The starting design, an 84-residue minibinder, lay with its second and fourth helices against the glutamine amidotransferase type-1 domain of GMP synthase from Rhodopseudomonas palustris. Every structure and binding outcome described here was computed, and none was measured.

Target sequence: KILIVDFGSQVTQLIARRVREEGVYSEIVPFQKAEAAFAEMKPKAVILSGGPASVLDADAPAAPMAILEAGVPVLGICYGEQTLAKQLGGTVEAGHHREFGRATIEITDDCALFDGVWQKGGTYDVWMSHGDRVTKLPDGFRGVAKAPGSPISVIADDKRKFYATQFHLEVVHTPDGAKILRNFVRKVAGLTGD

Starting binder sequence: GRELSFEEFARLLVKELVREALRKYSKKDVDEKLLEEWAEKLFKEFYSYMKSLEANWAIFEDKEWKKDMVEVMVEIIEANLDAQ

Structure prediction before any mutation:
Amino acid sequence: KILIVDFGSQVTQLIARRVREEGVYSEIVPFQKAEAAFAEMKPKAVILSGGPASVLDADAPAAPMAILEAGVPVLGICYGEQTLAKQLGGTVEAGHHREFGRATIEITDDCALFDGVWQKGGTYDVWMSHGDRVTKLPDGFRGVAKAPGSPISVIADDKRKFYATQFHLEVVHTPDGAKILRNFVRKVAGLTGD
Amino acid sequence: GRELSFEEFARLLVKELVREALRKYSKKDVDEKLLEEWAEKLFKEFYSYMKSLEANWAIFEDKEWKKDMVEVMVEIIEANLDAQ
Repeated sequence: KILIVDFGSQVTQLIARRVREEGVYSEIVPFQKAEAAFAEMKPKAVILSGGPASVLDADAPAAPMAILEAGVPVLGICYGEQTLAKQLGGTVEAGHHREFGRATIEITDDCALFDGVWQKGGTYDVWMSHGDRVTKLPDGFRGVAKAPGSPISVIADDKRKFYATQFHLEVVHTPDGAKILRNFVRKVAGLTGD
Repeated sequence: GRELSFEEFARLLVKELVREALRKYSKKDVDEKLLEEWAEKLFKEFYSYMKSLEANWAIFEDKEWKKDMVEVMVEIIEANLDAQ
């Protein structure tokens, strides 16, 4: 089972669709109910969805810290990357330059998320969306991909199995996105289509 | 006369793109109730992004950009309606 924490984005159902394509059960739960749902469901992994809010707002949606401290793998996508980074001690900064739509990223280090899909030094097409960006990594994280408008486009903490991308993995305009999501489900979280 | 605000422009553009996405999804005449619902939902989803592009007005007339937006909208609509 995978718990998908919804921060109000219409793309959250695409994430669930991609997980179902791997034969894995998932539930989408709004962030306000995520702690209770996590305790009841006892999922093997968590995905933090995108969302329209800014992590810099006073009332910004956040993941329950209990989930982040529970010892399960976590994948953050767009807003999910930003809230994961901020909640764990990193820095997110507002509105420098906006990059949205078709973009190219460069892989700067290997990680389990990229196994068999993206290679260090390679460049790949993604569907980027951000007005805010991660500028300082939390302790335990390293940057593993960059783009001109997002110098830290993918972050990784291999010990906790926390990964996050500033770009969408769930849409067709990130051509390899489904394969990256599959790596999270199968290789990082260790789930099979059972 | 009153000029169209960027917000009003963005609402109209999103509705145009959603109408095309619904046409592609259903392959028949667009249900106006679904159009109103999804135009509002996807306006909320994309407004901040579109606002950030306001200074680059030419993008809103770009055929490839519009095609990309429609394709994303079809995926979103399909995933949400099929989940019901």

From helix 2, the binder's Trp38, Lys41, Leu42 and Glu45 gathered around the target's Gln10, while Phe46 and Tyr49 rested on the target's Phe100. Helix 4 ran from the target's Arg102, Trp127 and His173 to a target helix bearing Gln13, Leu14, Arg17 and Arg18. Each round swapped binder residues in the best design so far, called the baseline.

In round 1, Ile76→Leu and Asp82→Glu together made the binder bind better in the prediction. Leu76, in helix 4, kept isoleucine's contacts with the target's Gln10 and Val11 and added Leu14. Asp82 had only grazed the target's Arg17, whereas the longer glutamate formed a salt bridge with it. Either swap could have supplied the gain, and both entered the baseline.

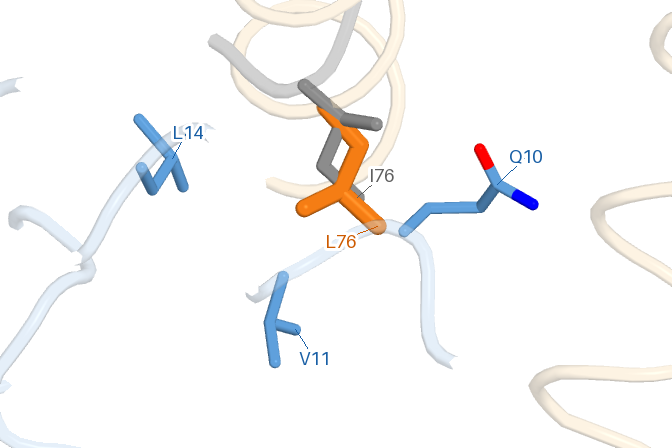
Ile76→Leu beside the target's Gln10, Val11 and Leu14, with the old side chain gray, the new one orange and target residues blue. Dashes in these pictures mark polar contacts in a single prediction; a bond that most other predictions lack is treated as absent in the text.

Once Glu45→Tyr was made in round 2, the predicted interaction was severely undermined. Glu45, in helix 2, had hydrogen-bonded to the target's Ser9 and the backbone of Gln10. The variant could not be placed reliably on the target, but a bulky, neutral ring seemed a poor substitute for a carboxylate there.

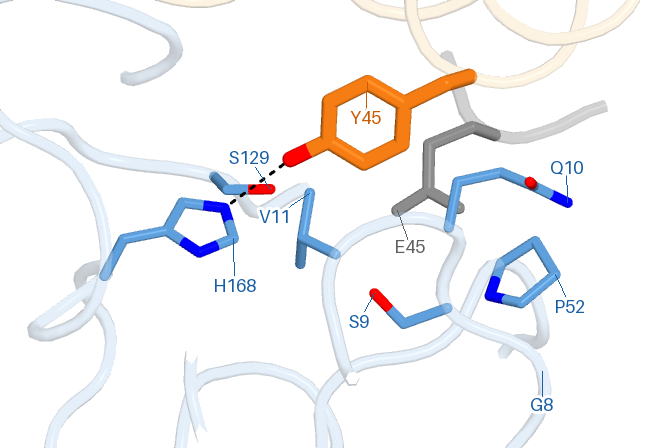
Glu45→Tyr with the target's Ser9, Gln10 and neighboring residues.

Applied to the baseline in round 3, Tyr49→Trp favored predicted binding. Tyrosine, one turn further along helix 2, had touched the target's Ser129 and hydrogen-bonded to the Gly101 backbone. Tryptophan gave up that bond but spread across Phe100, Ser129 and His130, and the binder's Trp65 gained a hydrogen bond to the Phe100 backbone. Fuller engagement of these target strands may explain the gain, and Trp49 was kept.

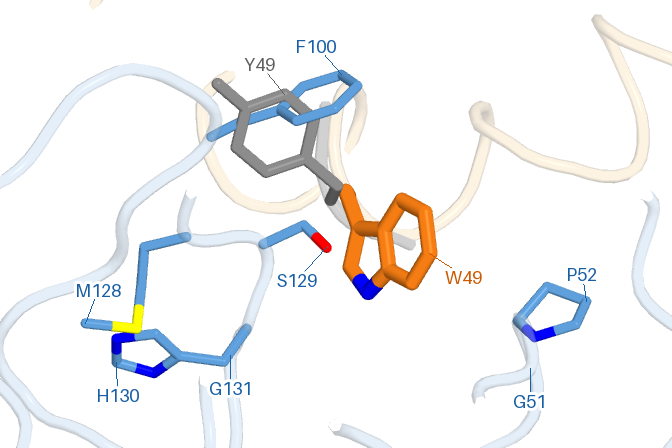
Tyr49→Trp among target residues including Phe100, Ser129 and His130.

In round 4, Leu53→Val and Glu71→Leu made the binder bind far worse in the prediction. Leu53, in helix 2, had lain against the target's Arg98 and Phe100, and Glu71, in helix 4, had hydrogen-bonded to His173. No dependable arrangement of the complex emerged, and this round alone could not separate the swaps.

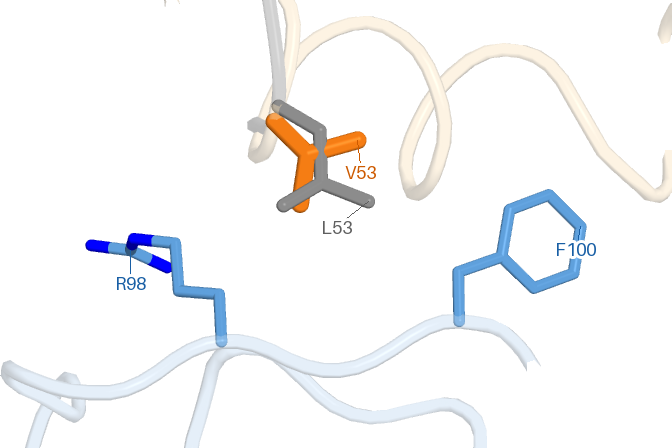
Leu53→Val near the target's Arg98 and Phe100, with the variant laid onto the earlier design's pose.

Once Ala79→Met was made in round 5, the modelled interaction was greatly weakened. The alanine's methyl group had nestled between helix 4 and the target's Gln13 and Leu14. With methionine the binder's position became uncertain, plausibly because the closely apposed helices left no room for a long side chain.

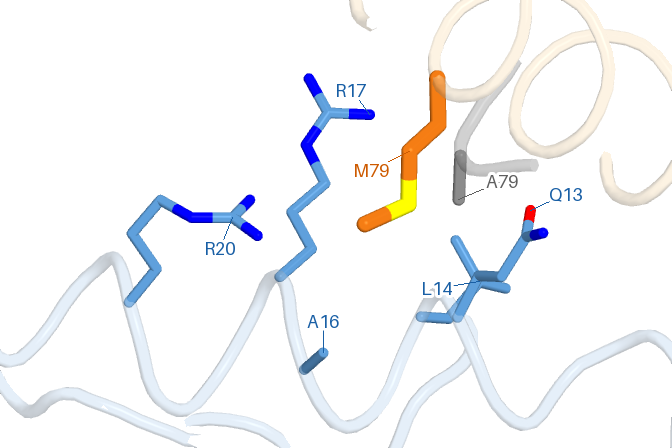
Ala79→Met facing the target's Gln13, Leu14 and Arg17.

Applied in round 6, Glu64→Lys favored predicted binding and joined the baseline. Glu64, in helix 4, had made no lasting target contact, and the lysine sat near the target's Arg102, a pairing that would ordinarily repel. Elsewhere, the binder's Ser52 gained a backbone hydrogen bond to Arg98, while Leu76 left Gln10. The lysine's own contacts did not explain the improvement.

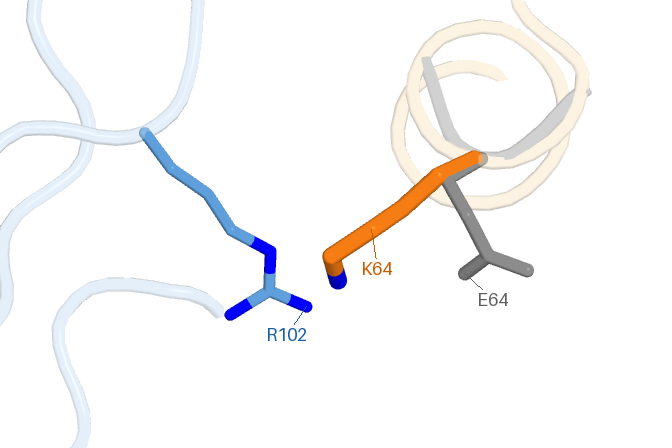
Lys64, from the Glu64→Lys swap, near the target's Arg102.

In round 7, Val72→Leu made the binder bind worse in the prediction. Valine had rested on the target's Trp127, and leucine reached Val171 as well. However, the binder's Glu71 lost its hydrogen bond to His173, and Glu78 lost its packing against Arg17. The larger side chain may have nudged helix 4 out of its fit.

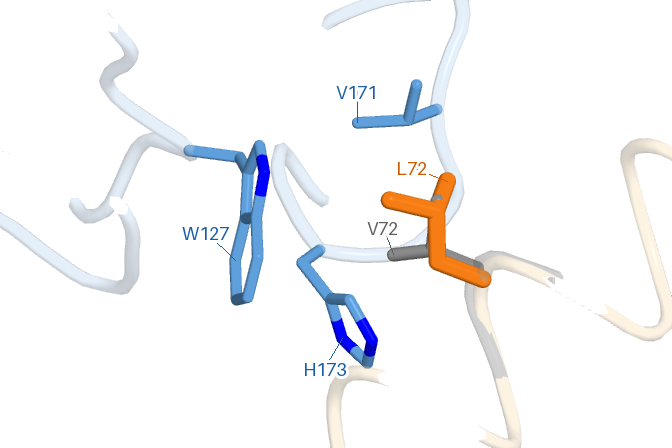
Val72→Leu with the target's Trp127, Val171 and His173.

Once Glu75→Met was made in round 8, the predicted interaction was undermined. Methionine retained the glutamate's packing against the target's Leu14 and Val172 and added Val171. It could not reproduce the salt bridge to Arg18 or the hydrogen bond to the Val172 backbone, which probably mattered more to helix 4 than extra nonpolar contact.

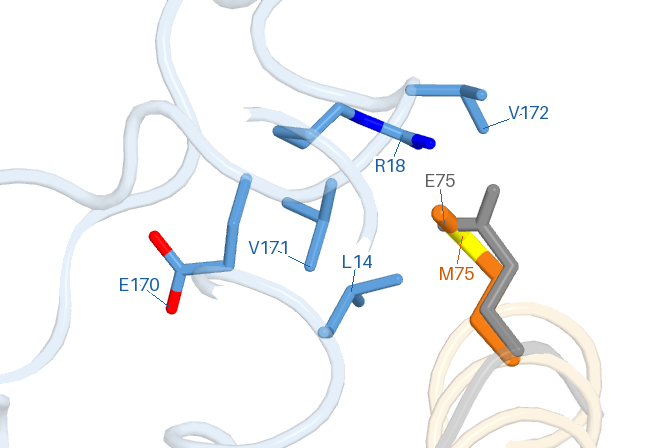
Glu75→Met among the target's Leu14, Arg18, Val171 and Val172.

Applied together in round 9, Ser52→Asp and Leu53→Asn disfavored predicted binding. Ser52 had held the target's Arg98 through packing and a backbone hydrogen bond, whereas aspartate lay near the similarly charged Asp132. Asn53 merely brushed His97 and Arg98, abandoning leucine's contact with Phe100. Repulsion, lost packing or both could have been responsible.

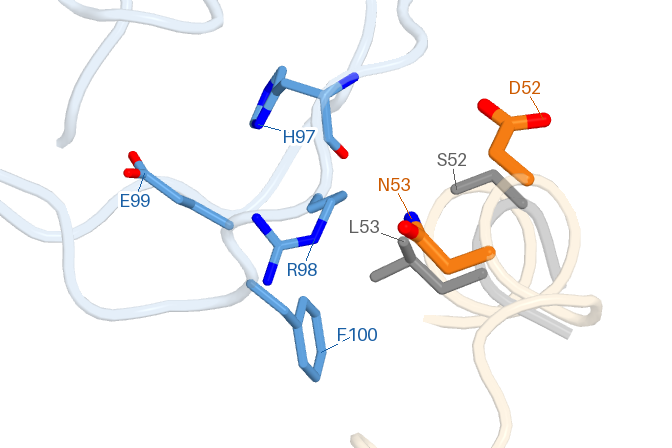
Ser52→Asp and Leu53→Asn beside the target's His97, Arg98, Glu99 and Phe100.

In round 10, Lys28→Gly left the binder's predicted binding about the same. The position lay in a binder loop, and neither residue made sustained contact with the target, so little change was unsurprising. The baseline kept its lysine.

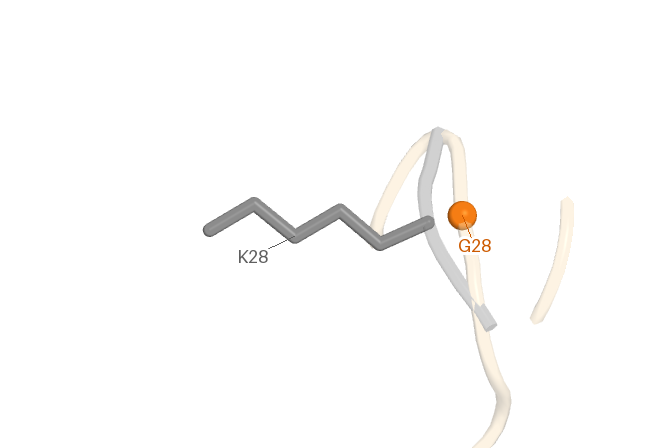
Lys28→Gly, with no target residue close enough to be drawn.

Once Trp49→Asn was made in round 11, the predicted interaction was roughly preserved. Asparagine lost the ring's contacts with the target's Gly51 and Pro52, but still touched Phe100 and His130 and hydrogen-bonded to Ser129 and the Glu99 backbone. Polar bonds apparently compensated for lost surface, so size alone was not what this site rewarded. Trp49 remained in the baseline.

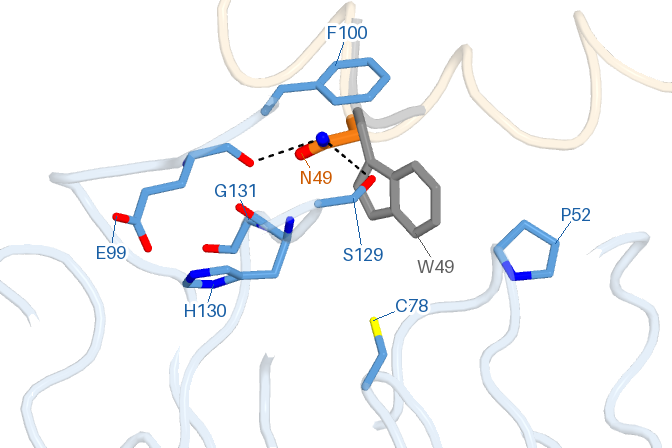
Trp49→Asn with the target's Glu99, Phe100, Ser129 and His130.

Applied in round 12, Asn80→Lys strongly disfavored predicted binding. Asn80, in helix 4, had hydrogen-bonded to the backbone of the target's Gln10. Lysine still bonded to Gln10 and touched Gln13, but the backbone bond was gone, and the binder's Trp38 and Trp49 lost packing. The short amide may have set a spacing that lysine could not maintain.

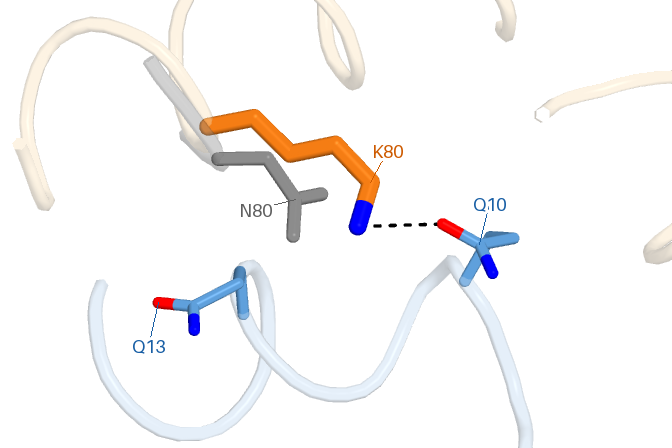
Asn80→Lys next to the target's Gln10 and Gln13.

In round 13, Leu53→Val alone made the binder bind no differently, to a close approximation, in the prediction. Valine kept leucine's contacts with the target's Arg98 and Phe100, suggesting that a smaller hydrophobic group sufficed, though it was not adopted. The loss in round 4 therefore pointed to Glu71→Leu or to the combination.

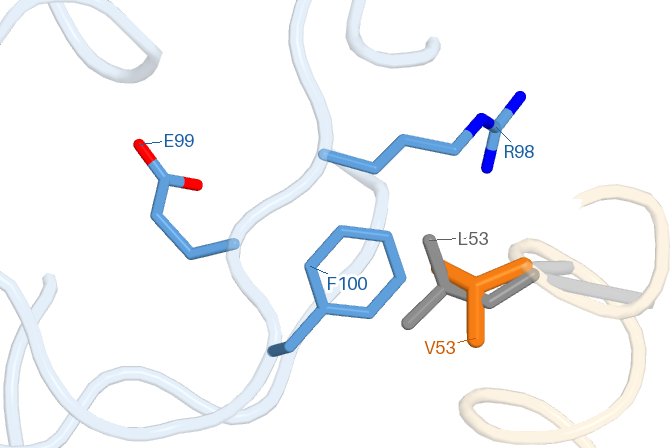
Leu53→Val with the target's Arg98, Glu99 and Phe100.

Once Glu45→Arg was made in round 14, the modelled interaction was sharply undermined. Arginine formed a salt bridge with the target's Asp6 and bonded to the Ser9 backbone, replacing the glutamate's hydrogen bonds. Meanwhile, the binder's Trp38, Lys41 and Leu42 all lost contact with Gln10. As with tyrosine, a larger residue without a carboxylate seemed unable to seat helix 2.

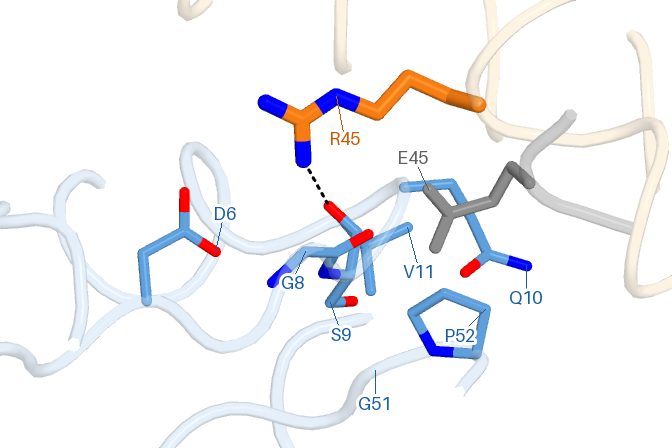
Glu45→Arg among target residues including Asp6, Ser9 and Gln10.

Applied in round 15, Leu53→Glu disfavored predicted binding. Glutamate still touched the target's Phe100 but exchanged Arg98 for His97, forming no salt bridge. Helix 2 lost other contacts too, but the tolerated valine had shed the same ones. The likelier cause was a charge placed where nonpolar packing was preferred.

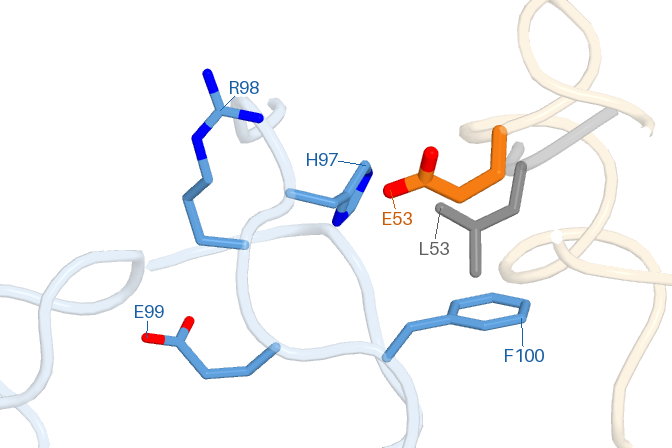
Leu53→Glu with the target's His97, Arg98, Glu99 and Phe100.

In round 16, Glu71→Ser left predicted binding essentially unchanged, and the baseline stood. Serine gave up the hydrogen bond to the target's His173 and scarcely reached it or Val172. That bond thus appeared dispensable, and its loss was unlikely by itself to explain round 4 or round 7.

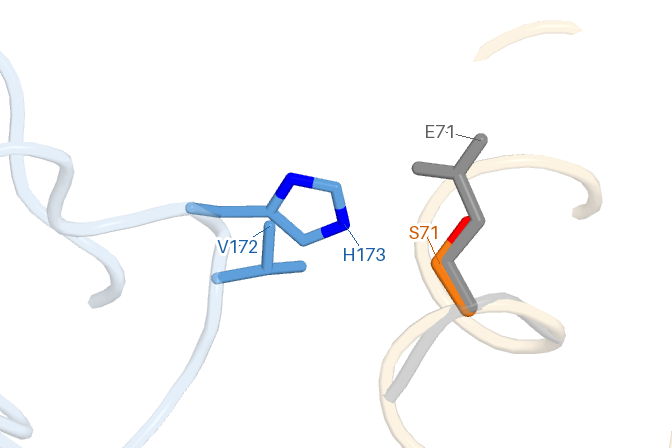
Glu71→Ser near the target's Val172 and His173.

The best design was the one reached in round 6, carrying Tyr49→Trp, Glu64→Lys, Ile76→Leu and Asp82→Glu. Its interface was modelled with confidence, and it was predicted to bind far better than the start.

Final binder sequence: GRELSFEEFARLLVKELVREALRKYSKKDVDEKLLEEWAEKLFKEFYSWMKSLEANWAIFEDKKWKKDMVEVMVELIEANLEAQ

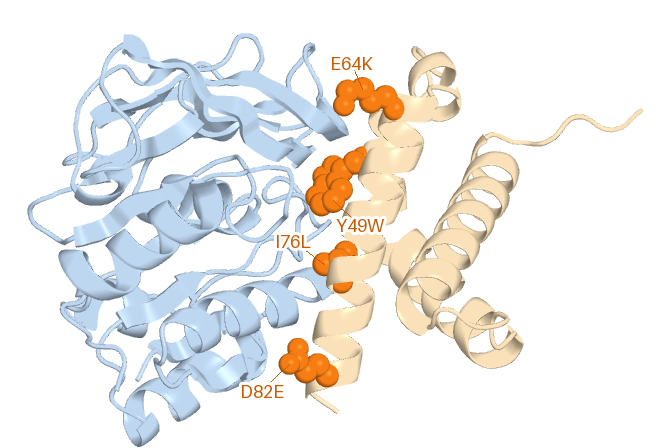
The final complex, with the target pale blue, the binder pale orange and side chains that differ from the start as orange spheres.

Against this target, the predictions favored short or acidic groups at key polar contacts: binder Glu45 at the target's Ser9 and Gln10, Asn80 at the Gln10 backbone, and Glu75 at Arg18 and the Val172 backbone. Around the target's Phe100, they favored tryptophan or a hydrogen-bonding asparagine at binder position 49, and leucine or valine at 53. Helix 4 fared best with compact Val72 and Ala79, and with Leu76 and Glu82, which were tested only as a pair. Lys64 helped for unclear reasons, while position 71 accepted serine. The predictions argued against larger side chains at 45, 72, 79 and 80, against removing the acid at 75, and against introducing one at 53, even when the replacement made new contacts.